Designing a small binder for a Caulobacteraceae DNA-binding protein

How can a small helical protein grip a surface that mixes oily side chains with amides and a charged arginine? It has to cover the nonpolar patch while leaving the polar groups satisfied. That is the problem at this site on a DNA-binding protein from Caulobacteraceae.

Target sequence: MATPETPAALAVRLLGLIDVAHACGLTTDAVRKWLKSKGGFIPAQHQANVLTLARQKGVQLRPADVVAGWVDASDAALPLHSAVQA

Starting binder: SDNALLAGVPPSIKAILDRLAAQDDKIQESFRNGSDLKVLKRIERIANRQLKQLEKAINDPKTSPEAKEVLEIDYELVKALRRLVKAKIAAQ

Computed backbone of the complex, before any changes:
Amino acid sequence: MATPETPAALAVRLLGLIDVAHACGLTTDAVRKWLKSKGGFIPAQHQANVLTLARQKGVQLRPADVVAGWVDASDAALPLHSAVQA
Amino acid sequence: SDNALLAGVPPSIKAILDRLAAQDDKIQESFRNGSDLKVLKRIERIANRQLKQLEKAINDPKTSPEAKEVLEIDYELVKALRRLVKAKIAAQ
Repeated sequence: MATPETPAALAVRLLGLIDVAHACGLTTDAVRKWLKSKGGFIPAQHQANVLTLARQKGVQLRPADVVAGWVDASDAALPLHSAVQA
Repeated sequence: SDNALLAGVPPSIKAILDRLAAQDDKIQESFRNGSDLKVLKRIERIANRQLKQLEKAINDPKTSPEAKEVLEIDYELVKALRRLVKAKIAAQ
């Protein structure tokens, strides 16, 4: 059911490709390259913009999701998210 | 000029943010590469220093509301990395 999502894939799914690109001052092609890159990581210089966008849109996206993506819950040791609906 | 999030941020705060971004790229890459215990503990020390620096900048009364918002977001991101690093250390 849940497969691990990369940080970029999660951010684009929850926030939208166009909005992520605009929040970071990038083209959608640049954001698509994150999706295709090894590990699907968001460059550190853009992580704050992505998290800020999530907050502005009322979307539940944790800082750990932006840094590392969804990881196995056993690595987190605590309940990872309140199931707050967007 | 493209990043509205940094508009109005004083030079001392921009310097902190630039330094953090460069460090964060390196330590996040090291974390992803399955780092050994020595490297993980170094990342933790760097994150602790970054959090102190961010806390000082956030609490400075001269920090504009726009800059404070960005600094608080960066604080949360660094804190999240530190938590992931601590969990990985504990799993060693």

All structures and binding effects here are model predictions, not experimental findings. Every swap is in the binder, and each variant is built on and compared with the working design, the best so far.

1. Q: What do A21Q, I73L and A80V do together? A21 touches target Q45; in helix 3, I73 meets target A48 and L51, and A80 meets target P63 and A64. A: Predicted affinity is far lower. V80 adds target V67, but L73 leaves A48, the binder shifts, and its E76 loses a salt bridge to target R55. No single swap can be blamed.

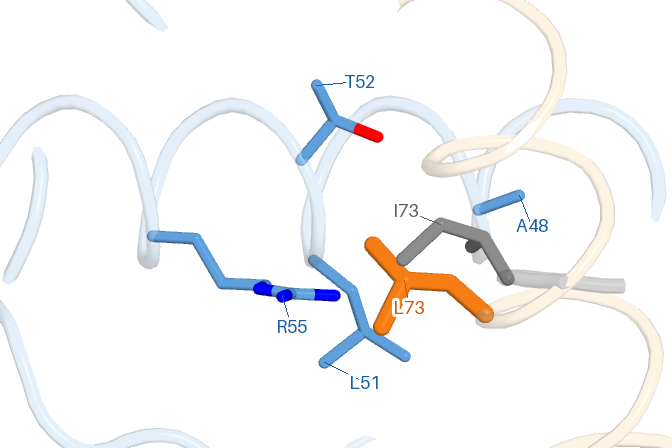
I73L near target A48, L51, T52 and R55, with the old side chain gray, the new one orange and target residues blue. Only one of the repeated predictions is pictured each time, with dashes for its possible hydrogen bonds; the description keeps to bonds found in a majority of the models.

2. Q: What about I73V, E76I and L84I? I73 lies against target A48 and L51, E76 pairs with R55 and touches P63, and L84 grazes A64, V67 and A68. A: The modelled interaction gets much weaker. V73 keeps its partners and I84 meets A64, but uncharged I76 retains only P63. The missing salt bridge may contribute.

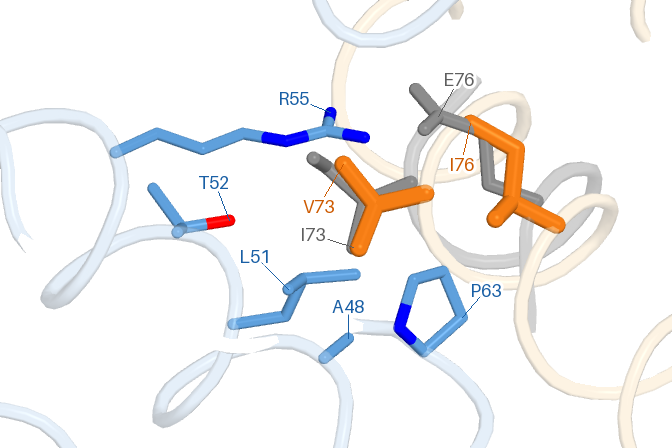
I73V and E76I with target A48, L51, T52, R55 and P63.

3. Q: How does L84I fare alone, where leucine only brushes target A64, V67 and A68? A: It is predicted to bind far worse. I84 settles against A64, the binder moves, and its D25 and Q28 lose hydrogen bonds to the target's A44 backbone and Q47. Branching close to the backbone may alter how the helix sits.

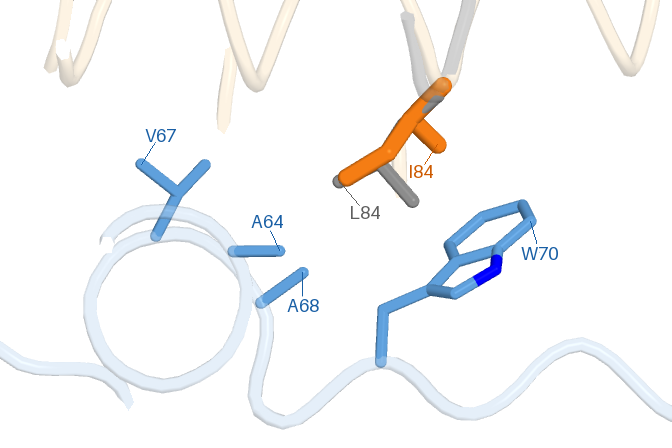
L84I beside target A64, V67, A68 and W70.

4. Q: What follows from L5W, I73R and L77I? Loop residue L5 touches target N49 and T52, I73 meets A48 and L51, and L77 nestles among Q47, A48, L51, P63, V66 and V67. A: This is expected to be a much weaker binder. It cannot be placed reliably; a charge and a reshaped side chain on the oily patch are plausible causes.

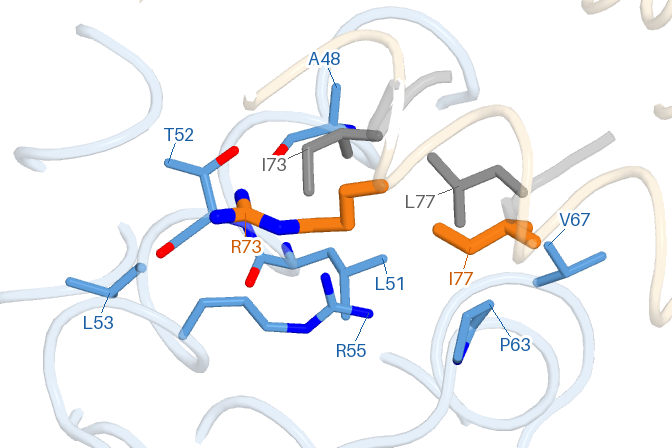
L77I and I73R laid onto the earlier pose, near target A48, L51, P63 and V67.

5. Q: And L5Y, L77F and A87G? L5 rests on target N49 and T52, L77 fills the hollow around L51 and V66, and A87 has no steady partner. A: The swaps are predicted to impair binding severely, leaving no dependable arrangement. The rings may be too bulky, and glycine can loosen a helix.

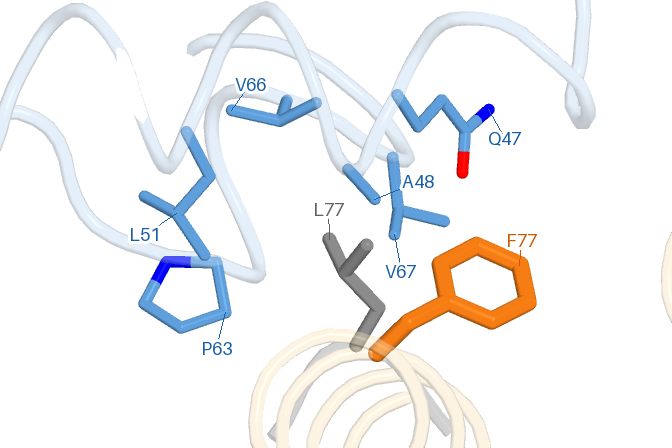
L77F laid onto the earlier pose, among target Q47, A48, L51, P63, V66 and V67.

6. Q: What does A80Q do, replacing the methyl group against target P63 and A64? A: Predicted affinity is much lower. Q80 also reaches V67 and the shifted binder gains contacts elsewhere, but the salt bridge to target R55 breaks. A longer side chain probably pushes the helix out of place.

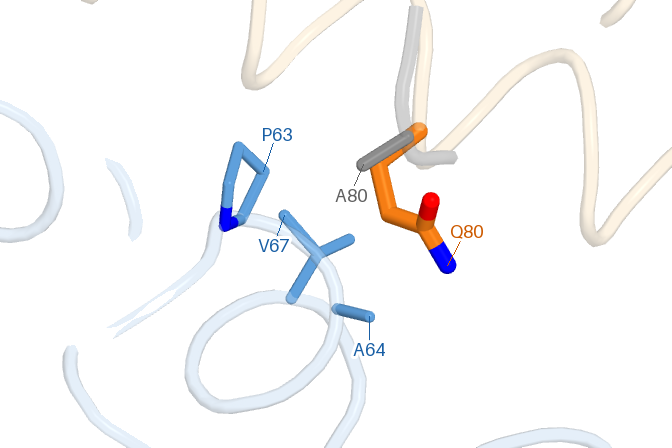
A80Q with target P63, A64 and V67.

7. Q: How do L77A, A80E and L81F combine? L77 occupies the target's hollow, A80 meets P63 and A64, and L81 skims V67. A: The variant is predicted to bind far worse. E80 and F81 both reach V67, but A77 hardly touches the hollow, and the binder slides, losing the salt bridge. Extra bulk nearby apparently cannot replace the leucine.

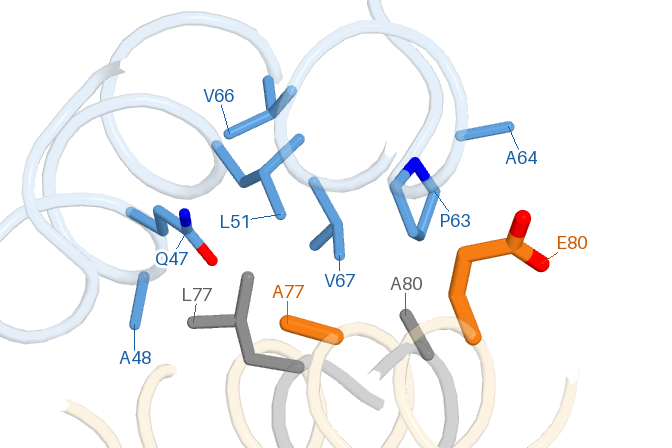
L77A and A80E near target L51, P63, A64 and V67.

8. Q: What of D24F, Q28K and R32E in helix 1? D24 grazes target A44, Q28 hydrogen-bonds to Q47 and touches V67, and R32 leans on F41. A: The modelled interaction gets far weaker. The binder docks differently, with F24 on target L78, K28 on D75 and E32 just reaching S74. The changed charges may disfavor the original placement.

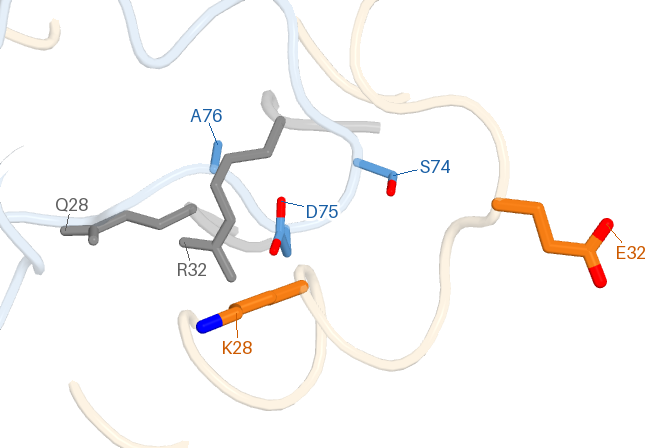
Q28K and R32E near target S74, D75 and A76, with the old binder laid onto the new pose.

9. Q: What happens with A21Y, R32L and L77Q? The old residues touch target Q45, F41 and the hollow, respectively. A: A much weaker binder is expected, and its position is uncertain. Burying a polar amide in the hollow could be costly, though the other swaps may share responsibility.

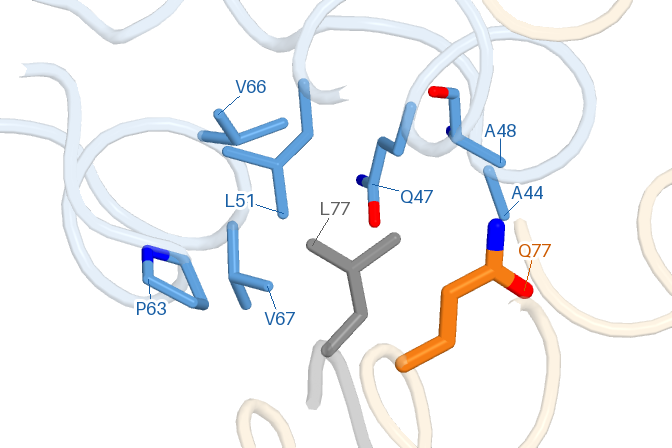
L77Q laid onto the earlier pose, near target Q47, L51, P63 and V66.

10. Q: And D24Y, D74W and L77H? D24 and D74 lightly touch target A44 and A48, respectively, while L77 sits in the hollow. A: Predicted affinity is again far lower, with no trustworthy placement. The new rings may crowd the interface, and histidine is more polar than leucine.

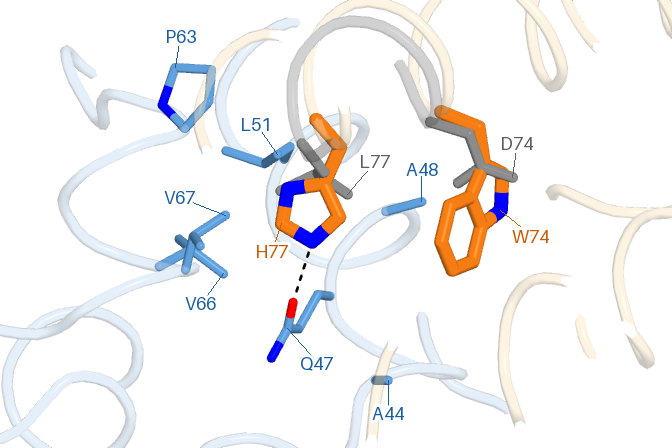
L77H and D74W near target A44, Q47, A48 and L51.

11. Q: What does Q28A do, given glutamine's hydrogen bond to target Q47 and contact with V67? A: Alone, it is predicted to impair binding greatly, and no reliable complex emerges. Alanine cannot make that bond, which suggests the amide helps anchor helix 1.

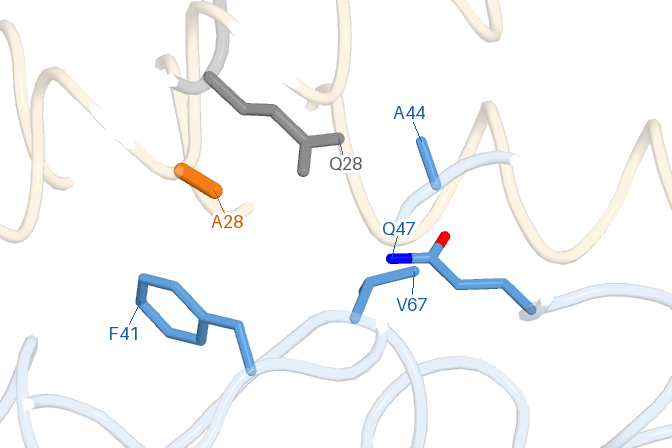
Q28A with target F41, A44, Q47 and V67.

12. Q: How about D18E, R32H and I73L? D18 has no steady partner, R32 touches target F41, and I73 meets A48 and L51. A: Predicted affinity is higher, and this becomes the working design. H32 keeps F41, adds A68 and hydrogen-bonds to the V67 backbone; L73 keeps its partners and E18 stays free. Histidine's contacts may explain the gain, but the swaps are not separated.

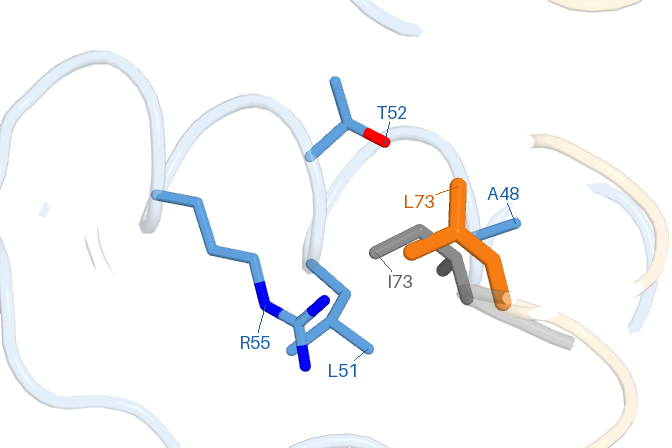
I73L with target A48, L51, T52 and R55.

13. Q: What comes of Q28D, R83P and L84K? Q28 bonds to target Q47, R83 has no lasting contact, and L84 brushes A64, V67 and A68. A: The variant is predicted to bind much worse and has no convincing placement. Aspartate may be too short for Q47, and proline may disrupt helix 3.

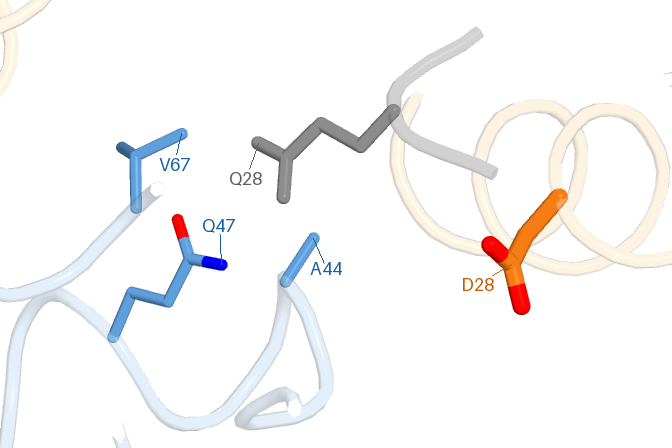
Q28D laid onto the earlier pose, near target A44, Q47 and V67.

14. Q: Does K14R matter, at a helix 1 position without steady target contact? A: Predicted affinity is about the same, and K14 stays. Arginine keeps the charge and likewise finds no partner.

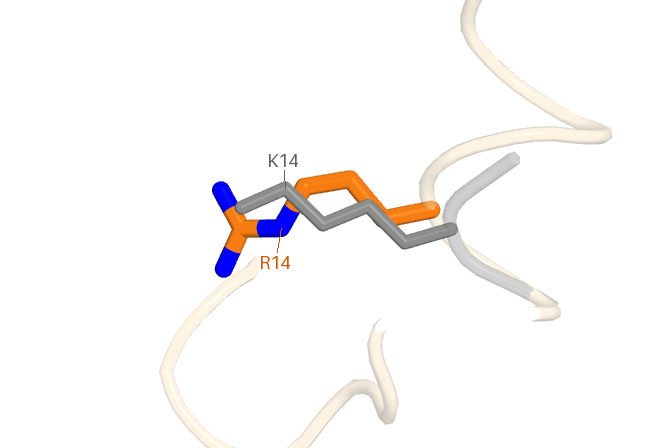
K14R, with no target residue close enough to draw.

15. Q: What do E76Q, L77V and A80V bring? E76 pairs with target R55, L77 fills the hollow, and A80 meets P63 and A64. A: The modelled interaction gets much weaker. Neutral Q76 touches P63 but forms no salt bridge, and V77 loses A48, L51 and V66. Both valines reach V67, which seemingly does not compensate.

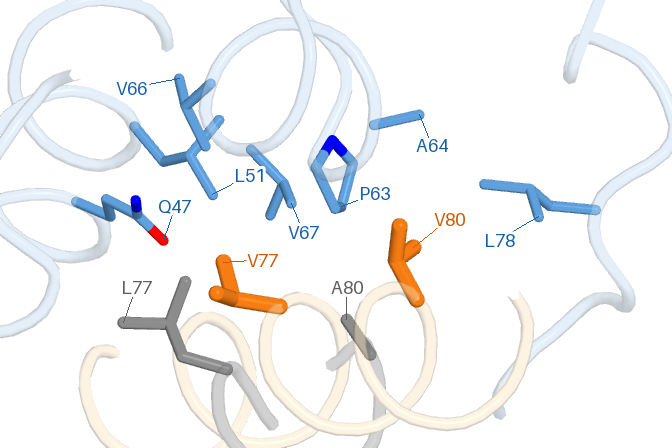
L77V and A80V near target Q47, L51, P63, A64, V66 and V67.

16. Q: What about A4P, where the opening loop just grazes target N49? A: It is predicted to improve binding and joins the working design. P4 rests against target C24 and G25, and binder N3 gains a hydrogen bond to the Q45 backbone. Proline's ring probably steadies the loop while adding nonpolar contact.

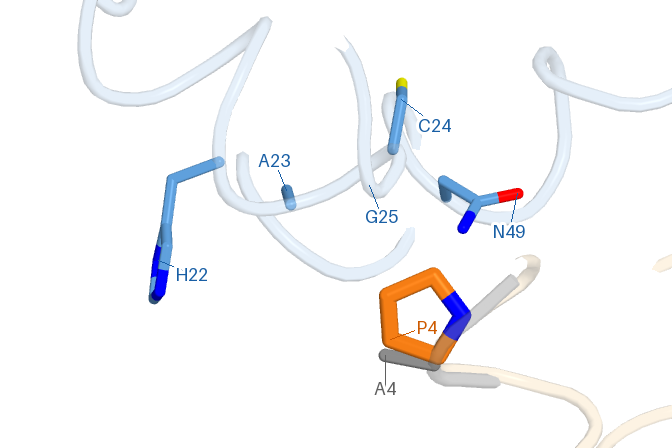
A4P with target H22, A23, C24, G25 and N49.

17. Q: How do A21F, H32R and V39A fare? A21 touches target Q45, H32 meets F41, A68 and the V67 backbone, and V39 in helix 2 has no steady partner. A: Predicted affinity is essentially unchanged, and the swaps are not kept. F21 adds target A44, while R32 retains only F41. Gains and losses may cancel, or histidine's extra contacts may matter little.

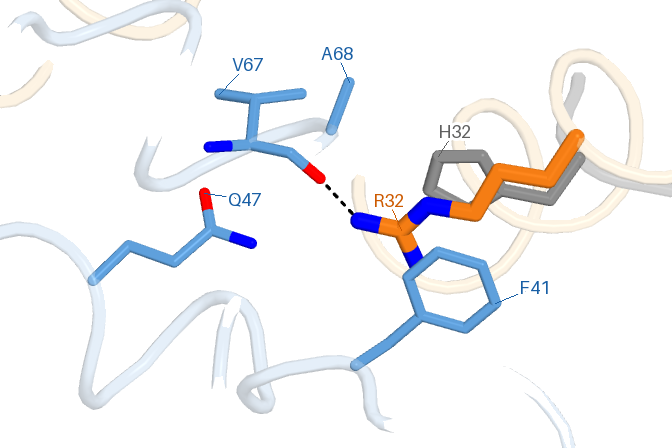
H32R with target F41, Q47, V67 and A68.

18. Q: What does H32L do alone, where histidine touches target F41 and A68 and bonds to the V67 backbone? A: It is expected to be a far weaker binder, with no reliable placement. Histidine and arginine both offer flat, polar groups, so leucine may lack the shape or polarity needed here.

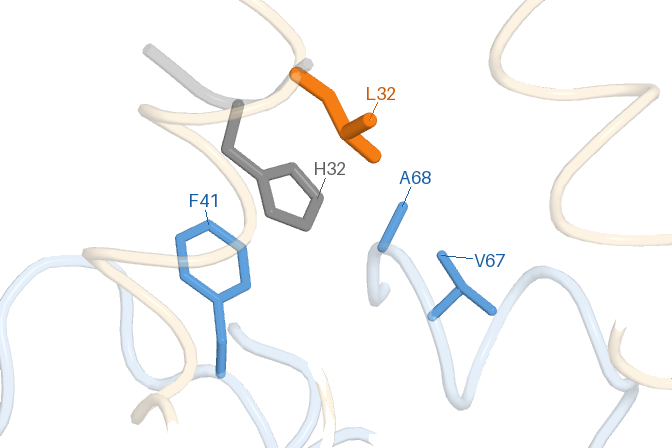
H32L laid onto the earlier pose, near target F41, V67 and A68.

The best design overall is variant 16, carrying A4P, D18E, R32H and I73L. It is predicted to bind far better than the start, with a confidently modelled interface.

Final binder: SDNPLLAGVPPSIKAILERLAAQDDKIQESFHNGSDLKVLKRIERIANRQLKQLEKAINDPKTSPEAKEVLELDYELVKALRRLVKAKIAAQ

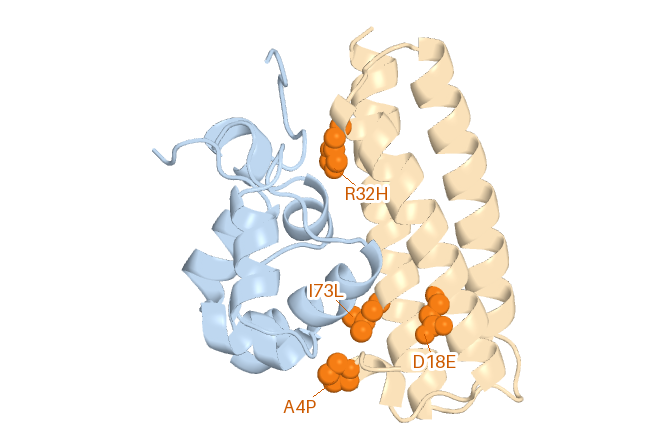
The final complex, target pale blue and binder pale orange, with side chains that differ from the start as orange spheres.

What does this target want? On helix 3, the predictions favor L77 in the hollow around target L51, P63 and V66, flanked by an aliphatic residue at 73, small A80 and L84, with acidic E76 facing target R55. On helix 1, they favor D25 and Q28 hydrogen-bonding to the target's A44 backbone and Q47, and histidine or arginine at 32 against target F41. In the loop, they favor P4 against target C24 and G25, which appears to help binder N3 form hydrogen bonds.

They argue against binder alanine at 28, leucine at 32, glutamine at 80 and isoleucine at 84, each damaging alone. Replacing L77 or neutralizing E76 also looks unwise, although those swaps only appear in combinations.